Edits to a minibinder against a fungal NAD(P)-binding protein

The starting design is a 66-residue minibinder that lays one of its strands alongside a strand of its target, an NAD(P)-binding protein from leotiomyceta. All structures and binding outcomes here are computed, not measured.

Target sequence: MPIYTASKHALVGLTRSLGPQFIKENITVNCICPAFVPTNLCPPHMLAKFPKEHITPMTTVLKAFNTFLADNTMTGEIVEVSLGHLFFRQVPEYPNESQRWIGEEAKEFWAQAYEEAPPAKNGV

Starting design: QNIEVVGMRILDNGRILELETRDSKGILRKSIIIDEDADGAMVVPILDDDDDDKKKRIIIVPFPNQ

Folding the sequences together gives this model.
């Protein structure tokens, strides 16, 4: 599952970064990560073998959708949907304030710096 | 008063998502979303019908590929 795992991490990162960018344009961006959800195309023999204690009902996925649709302020959020529950996942803690500032606040600095600075020379 | 998802079907091994929504006026609508690139991510745009101040809700749903 390495390709799926890498793609999921990329979509989580994309959601978290894009979500705050568009709120002023009345656009929210959120992500629902479902666990195992039986679909209409799940073969019956595979469903019968799957451990029932690990099955997530479709109704929990609907609950996640409607949580986001009911709150226009929710954007950039990641929810994992497992069993009957929603788990909102936060970024790991940054190791220090410098890394937090780089990750969360530096975009304003870079946006202004690019407007005011001459073109970069020799990659500096 | 918000748009609500009232039904969902996942088809074609996760490539197709059928949504049924009810808007603020109670009108039911069925929508089809297709993962055309087959990359295991459904990008689900839902238009909020709140007056003239249209709001767009983008919900990304990564599904495992085979």
């Amino acid at each position: 599952m390495p390709i799926y795992t890498a793609s999921k991490h990329a979509l989580v990162g994309l959601t978290r970064s894009l979500g705050p960018q568009f709120i002023k344009e009345n656009i929210t961006v959120n992500c629902i990560c479902p666990a195992f959800v039986p679909t209409n195309l799940c073969p019956p023999h595979m469903l019968a073998k799957f451990p029932k204690e690990h099955i997530t009902p479709m109704t929990t996925v609907l609950k996640a959708f409607n949580t986001f649709l009911a709150d226009n302020t929710m954007t950039g959020e990641i929810v994992e949907v497992s069993l009957g529950h929603l788990f909102f996942r936060q970024v790991p803690e940054y190791p220090n304030e410098s890394q937090r500032w780089i990750g969360e606040e530096a975009k304003e600095f870079w946006a202004q710096a690019y407007e005011e600075a001459p073109p970069a020379k020799n990659g500096v | 008063q918000n748009i609500e998802v009232v039904g969902m079907r996942i088809l074609d091994n996760g490539r197709i998502l059928e949504l049924e929504t009810r808007d603020s006026k109670g009108i039911l609508r069925k929508s089809i979303i297709i993962d055309e690139d087959a990359d295991g991510a459904m990008v689900v745009p839902i238009l909020d019908d709140d007056d003239d101040d249209k709001k767009k809700r983008i919900i990304i749903v990564p599904f495992p590929n085979q």

In the binder's fifth strand, Lys56, Ile58 and Ile60 form backbone hydrogen bonds with the target segment from Asn26 to Ile32. Beside this pairing, binder Ile3, Val5, Met8, Val44, Ile46, Ile59 and Val61 cover a hydrophobic helix face running from target Met58 through Phe65 to Leu69. This design is the first baseline, meaning the best design so far, from which each variant is made and against which it is judged. Edits always refer to binder residues.

1. Asp53Met/Lys55Arg/Pro62Asp leaves predicted binding about the same. The hydrogen bond to target Asn26 passes from binder position 53 to Arg55. Asp62 gives up the proline's packing against target Cys31 and Cys33 but forms a backbone hydrogen bond with target Ile32, plausibly through the amide hydrogen that proline lacks. The gains and losses may cancel, and the baseline stays.

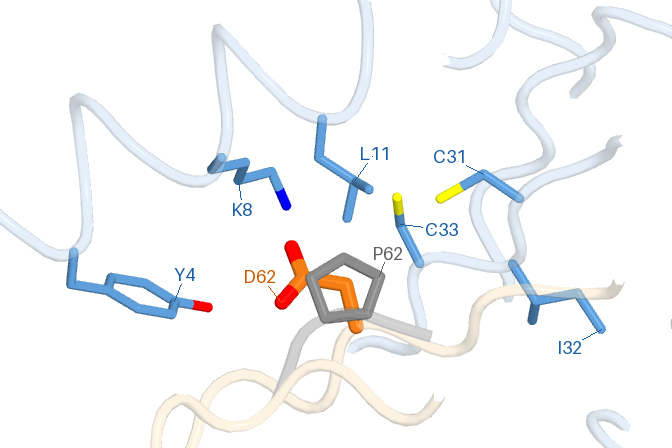
Pro62Asp near target Leu11, Cys31, Ile32 and Cys33, with the old side chain in gray, the new one in orange and target residues in blue. Each close-up shows one of several predicted models, with close polar atoms joined by dashes; only those that persist from model to model count as bonds in the text.

2. Asp53Met/Lys56Leu/Ile60Pro is far less likely to bind, by the model. The binder shifts, and none of the edited residues holds a stable contact, so their backbone bonds to target Asn26, Thr28, Asn30 and Ile32 disappear. Proline cannot donate a backbone hydrogen bond and fits poorly within a paired strand, which makes Pro60 the likeliest cause.

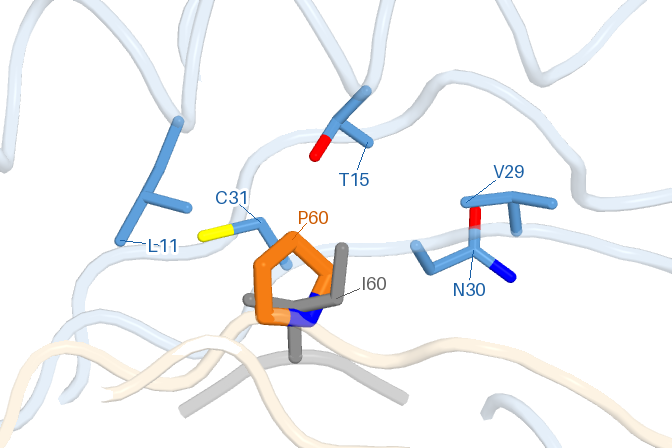
Ile60Pro with target Leu11, Thr15, Val29, Asn30 and Cys31.

3. Val6Gly/Ile46Met/Lys54Leu is predicted to bind more weakly. Binder Met46 still meets target Leu69 but loses the isoleucine's contact with target Phe65, while positions 6 and 54 only graze the target before and after. Poorer coverage of the helix may be responsible, and glycine may also loosen the binder's first strand.

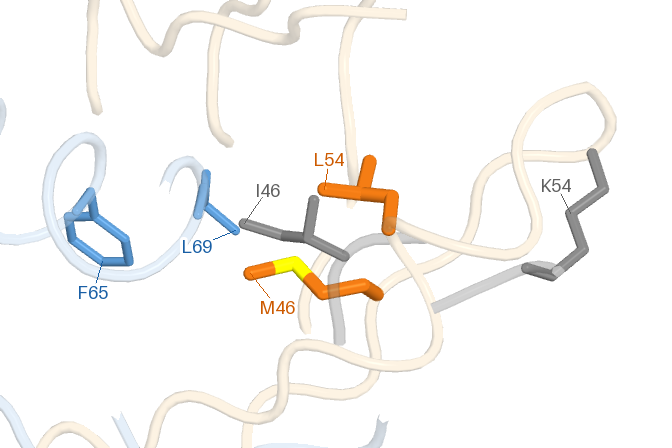
Ile46Met and Lys54Leu with target Phe65 and Leu69.

4. With Asp53Met/Lys55Arg/Ile58Pro, predicted binding is much weaker. Binder Pro58 keeps the backbone bond to target Asn30 but loses the one to Thr28, along with the packing against target Val29. The other edits were tolerated in variant 1, so the evidence points to proline interrupting the strand pairing.

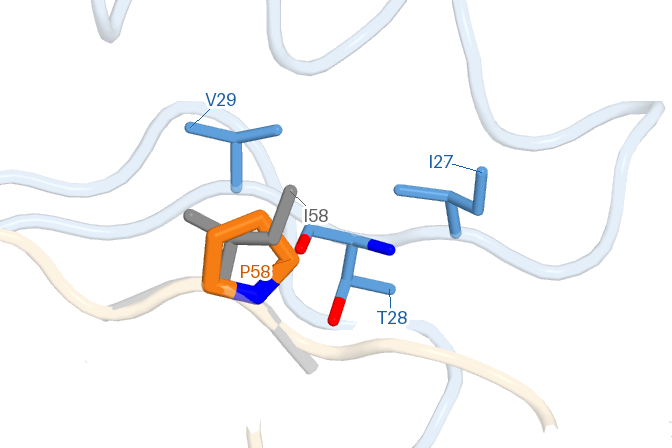
Ile58Pro beside target Ile27, Thr28 and Val29.

5. Leu11Glu/Lys54Gly/Lys55Leu is about as likely to bind as the baseline, by the model. Binder positions 11 and 54 remain at the fringe of the interface, and Leu55 rests against target Asn26 and Asn72 as the lysine did. The positive charge at 55 therefore seems dispensable. These edits are not carried forward.

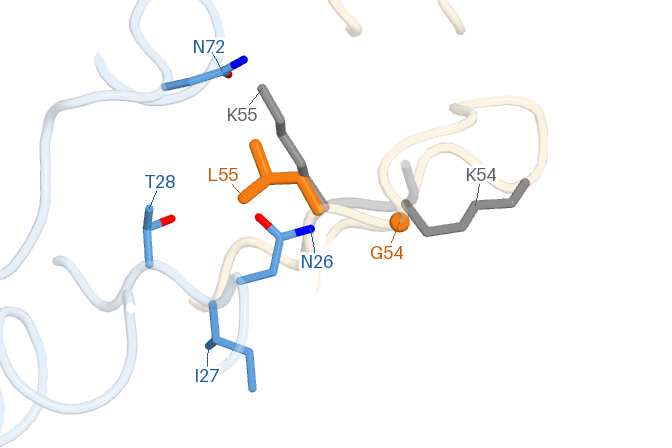
Lys55Leu and Lys54Gly with target Asn26, Ile27, Thr28 and Asn72.

6. Ile3Trp/Val5Thr/Ile46Met makes binding far less likely in the model. The binder cannot be placed reliably, so its new contacts are unknown. In the baseline these positions together cover target Phe65 and Leu69. A bulky tryptophan, a polar threonine and a flexible methionine may fit that surface poorly, though their effects cannot be separated.

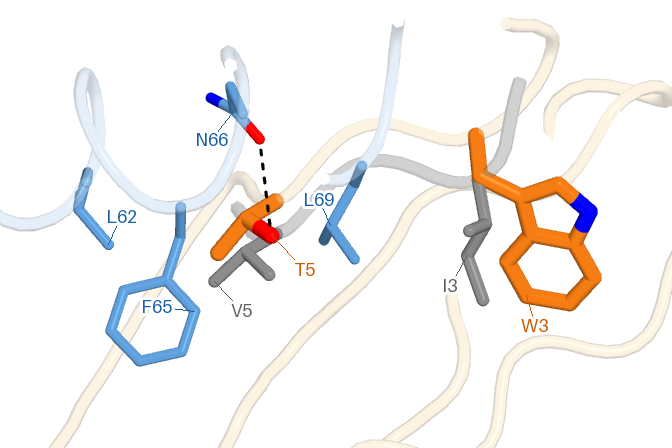
Val5Thr and Ile3Trp with target Leu62, Phe65, Asn66 and Leu69.

7. Val44Ile/Ile46Ser/Ile58Val/Phe63Ile is expected to bind more weakly. Binder Ile44 stays on target Phe65, but the small, polar Ser46 no longer holds Phe65 or Leu69. Binder Val58 keeps its backbone bonds while losing target Ile27, and Ile63 loses target Pro34. The combined loss of hydrophobic packing is a reasonable explanation.

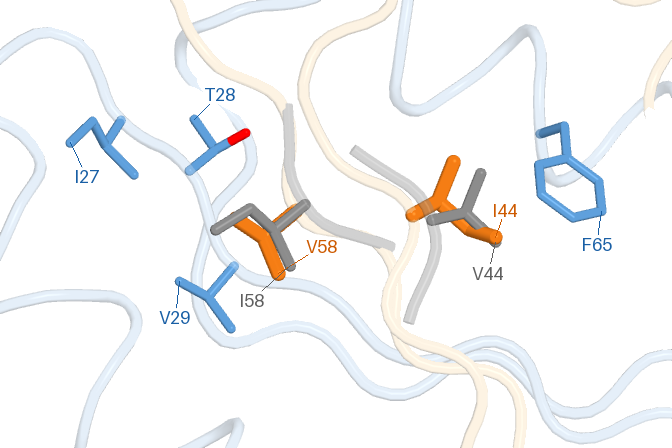
Ile58Val and Val44Ile with target Ile27, Thr28, Val29 and Phe65.

8. For Leu11Lys/Asp12Asn/Ala41Asn/Asp53Thr, the prediction is weaker binding. Binder Asn41 settles against target Leu11, but Thr53 loses the hydrogen bond to target Asn26. Elsewhere, binder Ile3, Val61 and Pro62 come away from target Leu69, Phe65 and Leu11, respectively. These indirect losses may matter, but the contacts do not show which edit causes them.

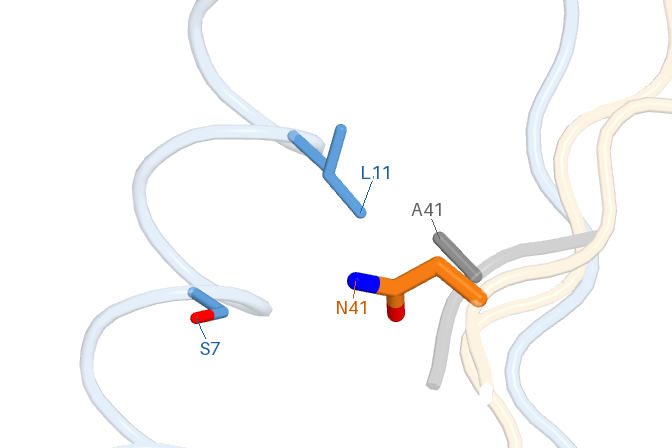
Ala41Asn near target Ser7 and Leu11.

9. Gly7Val/Asp48Ala/Ile58Leu/Asn65Val is much less likely to bind, by the model, and yields no dependable complex. Of the replaced residues, only Ile58 had substantial contact, bonding to target Thr28 and Asn30. Leucine favors strands less than isoleucine does, and valine at 7 could crowd target Leu62, but both explanations are conjecture.

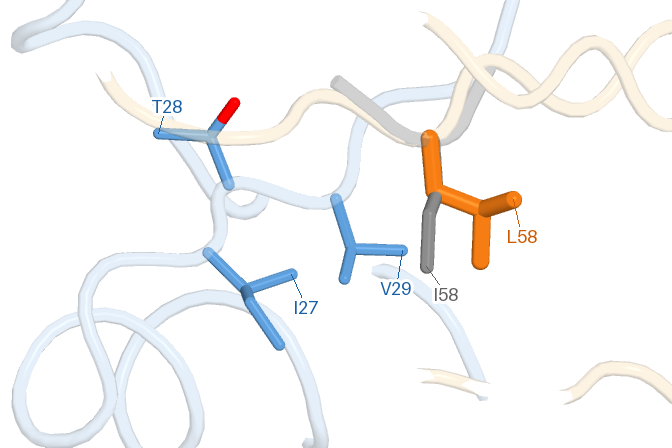
Ile58Leu beside target Ile27, Thr28 and Val29.

10. Val5Leu/Met8Tyr/Ile10Gln sharply lowers the modelled likelihood of binding, and the binder's position becomes uncertain. In the baseline, binder Met8 lies among target Met58, Val61, Leu62 and Phe65, flanked by binder Val5 and Ile10. Larger or more polar side chains on this strand may keep it from seating against the helix.

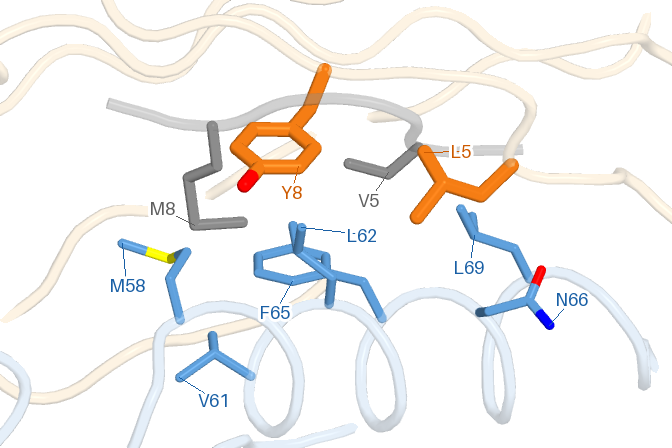
Val5Leu and Met8Tyr with target Met58, Val61, Leu62, Phe65 and Asn66.

11. Met8Leu/Asp53Met/Lys56Leu/Pro62Asp is predicted to bind more tightly and becomes the baseline. Binder Leu8 preserves the methionine's helix contacts, while Leu56 keeps its backbone bonds and takes over packing against target Ile27 from binder Ile58. Asp62 again bonds to the backbone of target Ile32, and Met53 only brushes target Asn26. Those last edits also appeared in the neutral variant 1, which hints that the leucines contribute, although neither is tested alone.

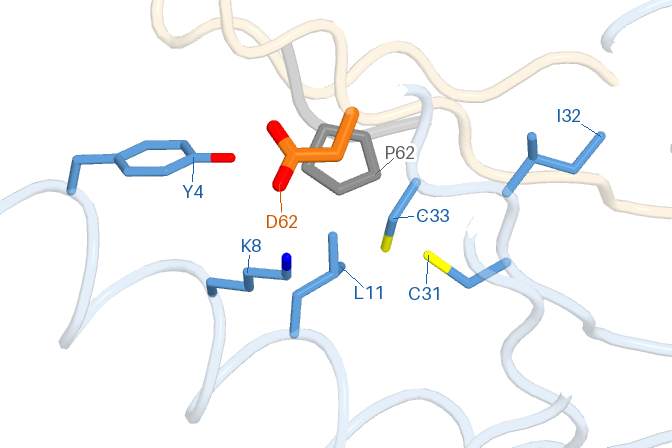
Pro62Asp with target Tyr4, Lys8, Leu11, Cys31, Ile32 and Cys33.

12. Val5Tyr/Arg9Ser/Arg57Ser is far less likely to bind than the new baseline, by the model. No trustworthy arrangement emerges. Binder Val5 had fitted against target Leu62 and Phe65, where tyrosine may be too large. Binder Arg57 had bonded to target Thr28 and Asn72 and lain along Leu69, a span serine probably cannot cover. Binder Arg9 had no lasting contact.

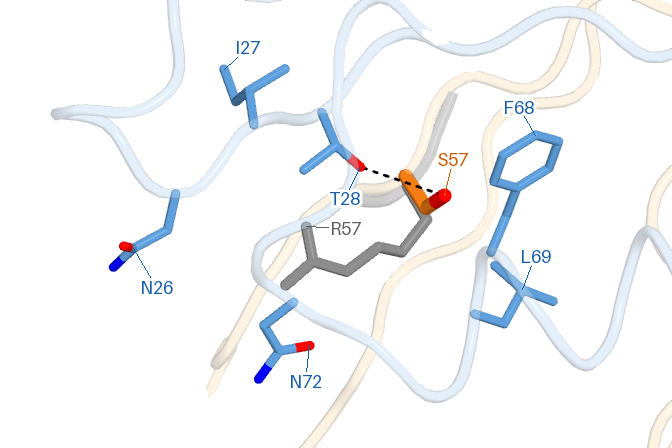
Arg57Ser with target Thr28, Phe68, Leu69 and Asn72.

13. With Val6Arg/Ile60Gly/Val61Tyr, binding is much less likely in the model, which cannot settle on a placement. Glycine removes the side chain that met target Leu11 and Cys31 and probably loosens the paired strand. Tyrosine may also overfill the space by target Pro34 and Phe65. Binder Val6 had been only marginally involved.

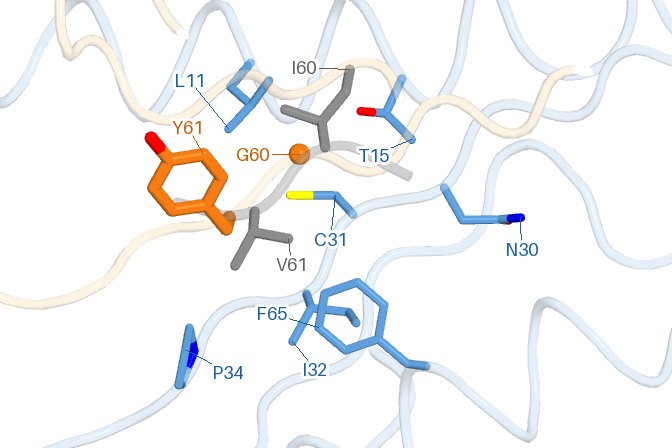
Ile60Gly and Val61Tyr with target Leu11, Cys31, Ile32, Pro34 and Phe65.

14. Glu4Met/Ile10Thr/Ile58Trp/Phe63Met is predicted to bind about as tightly as the baseline and is not adopted. Despite its bulk, binder Trp58 retains the backbone bonds to target Thr28 and Asn30 and the contact with Val29. Binder Met63 stays on target Pro34, Thr10 keeps target Met58 but loses Thr39, and Met4 remains peripheral. The intact pairing may explain the tolerance.

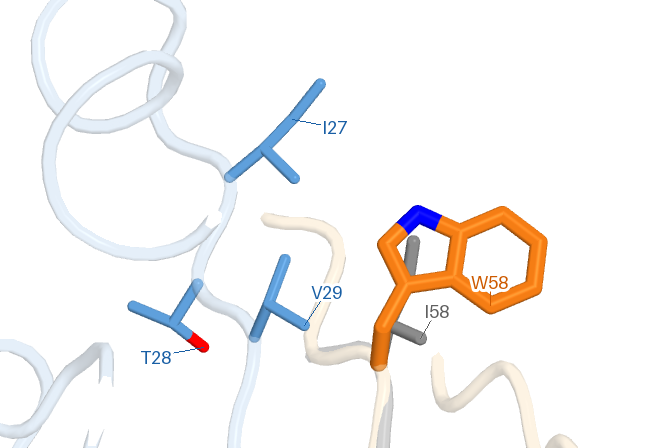
Ile58Trp beside target Ile27, Thr28 and Val29.

15. Asp52Lys/Lys55Arg/Val61Leu is more likely to bind, by the model, and is carried forward as the baseline. The longer Leu61 reaches target Ile32 as well as Pro34 and Phe65, and binder Phe63 gains target Val37, although binder Val5 and Leu8 lose some helix contact. Lys52 makes no stable contact, and Arg55 keeps target Asn72 but leaves Asn26. Better filling by Leu61 is a plausible reason, but the charge reversal at 52 or the arginine could also contribute.

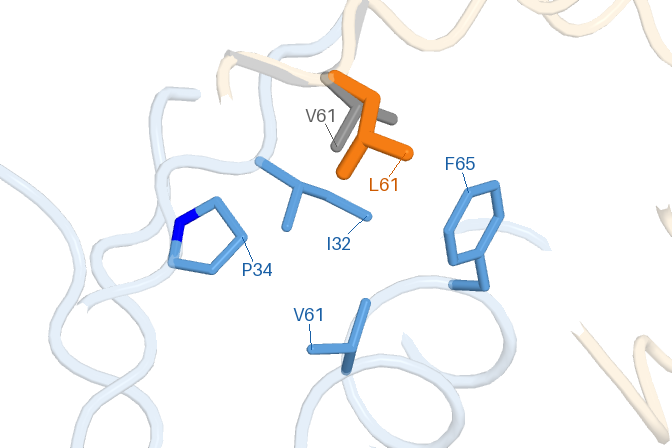
Binder edit Val61Leu with target Ile32, Pro34, Val61 and Phe65.

16. Asn13Ala/Arg57Met/Asp62Met weakens predicted binding. Binder Met57 lies against target Phe65, Phe68 and Leu69 but cannot reproduce the arginine's hydrogen bonds to the backbone of Phe68 and Leu69. Met62 trades target Leu11 and the Ile32 bond for target Ala35, while position 13 stays marginal. The binder shifts and also loses backbone bonds to target Asn26 and Thr28, suggesting that added helix packing does not make up for frayed pairing.

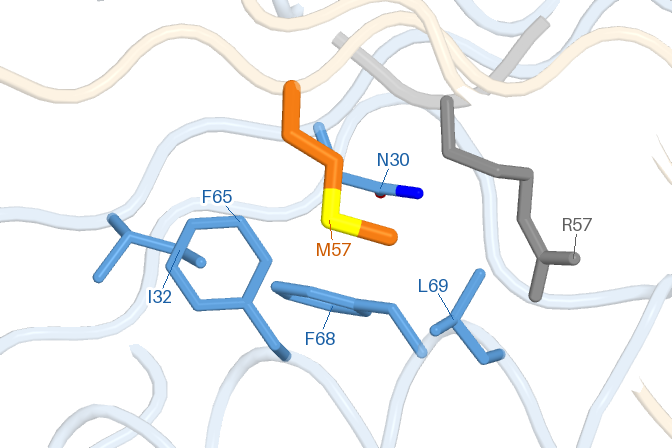
Arg57Met with target Asn30, Ile32, Phe65, Phe68 and Leu69, the old binder superimposed on the new pose.

17. Leu8Ala/Leu19Ala/Ile58Lys is predicted to bind far more weakly. The binder sits differently, with Ala8 off target Met58 and Phe65, and Lys58 no longer paired with target Thr28 and Asn30. Binder position 19 only skims the target in either form, though shortening it may disturb the binder's own packing. Removing several hydrophobic side chains at once probably undermines the original arrangement.

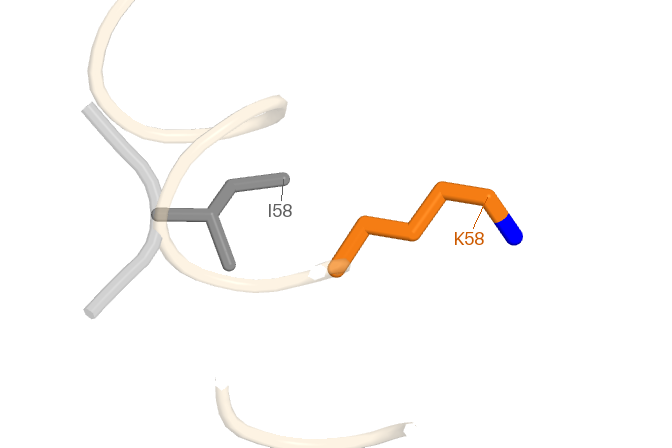
Ile58Lys, with the old binder superimposed on the new pose and no target residue near enough to draw.

18. For Leu19Phe/Arg57Asn/Pro64Val, computed binding is much weaker. Binder Asn57 bonds to target Thr28 instead of the backbone of Phe68 and Leu69, and Val64 only grazes target Pro34 and Ala35, where proline had packed. Binder Phe19 reaches target Phe65 as binder Leu8 and Ile46 lose it. The new ring may thus displace existing packing, compounding the loss of the arginine.

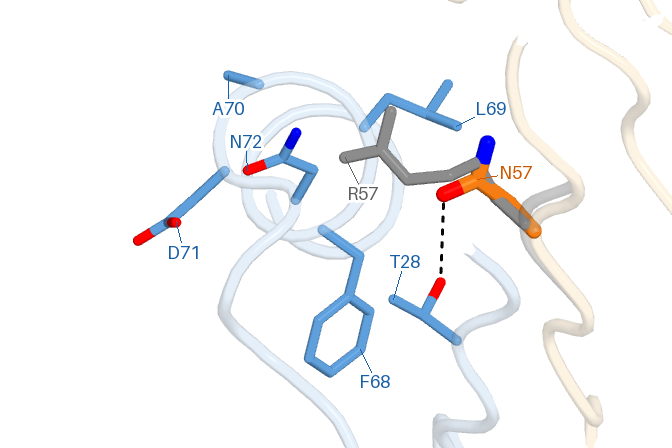
Arg57Asn with target Thr28, Phe68, Leu69 and Asn72.

The best design overall is variant 15, which carries Met8Leu/Asp52Lys/Asp53Met/Lys55Arg/Lys56Leu/Val61Leu/Pro62Asp. It is predicted to bind more tightly than the starting design, and its interface is modelled with confidence.

Final design: QNIEVVGLRILDNGRILELETRDSKGILRKSIIIDEDADGAMVVPILDDDDKMKRLRIIILDFPNQ

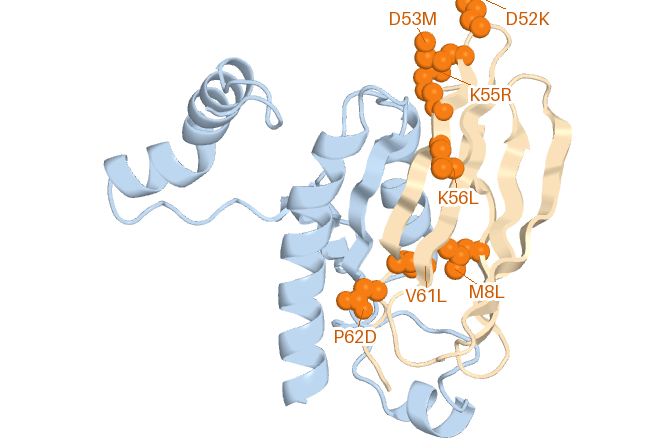
The whole final complex, with the target in pale blue, the binder in pale orange and side chains that differ from the start as orange spheres.

The predictions favor a binder that pairs a strand with target Asn26 to Ile32, through the backbone of binder positions 56, 58, 60 and 62. The preferred design has leucine at 56 against target Ile27, isoleucine at 58 and 60 against target Val29 and Cys31, and aspartate at 62. Position 58 can also accommodate tryptophan. On the strand's other face, the predictions favor arginine at 57, long enough to bond to the end of the target helix, and aliphatic residues at 59 and 61 against target Ile32 and Phe65.

They also favor medium-sized hydrophobic side chains over the helix, with binder Ile3, Val5, Leu8 and Ile46 covering target Met58, Phe65 and Leu69. Binder Phe63 and Pro64 extend the packing around target Pro34, while positions 52 to 55 accept varied chemistry. The changes to avoid appear to be proline or glycine within the paired strand, replacement of Arg57, bulky aromatics at 3, 5, 8, 19 or 61, and small or polar residues at 8 and 46. Because every variant combines several edits, these preferences for individual positions remain inferences.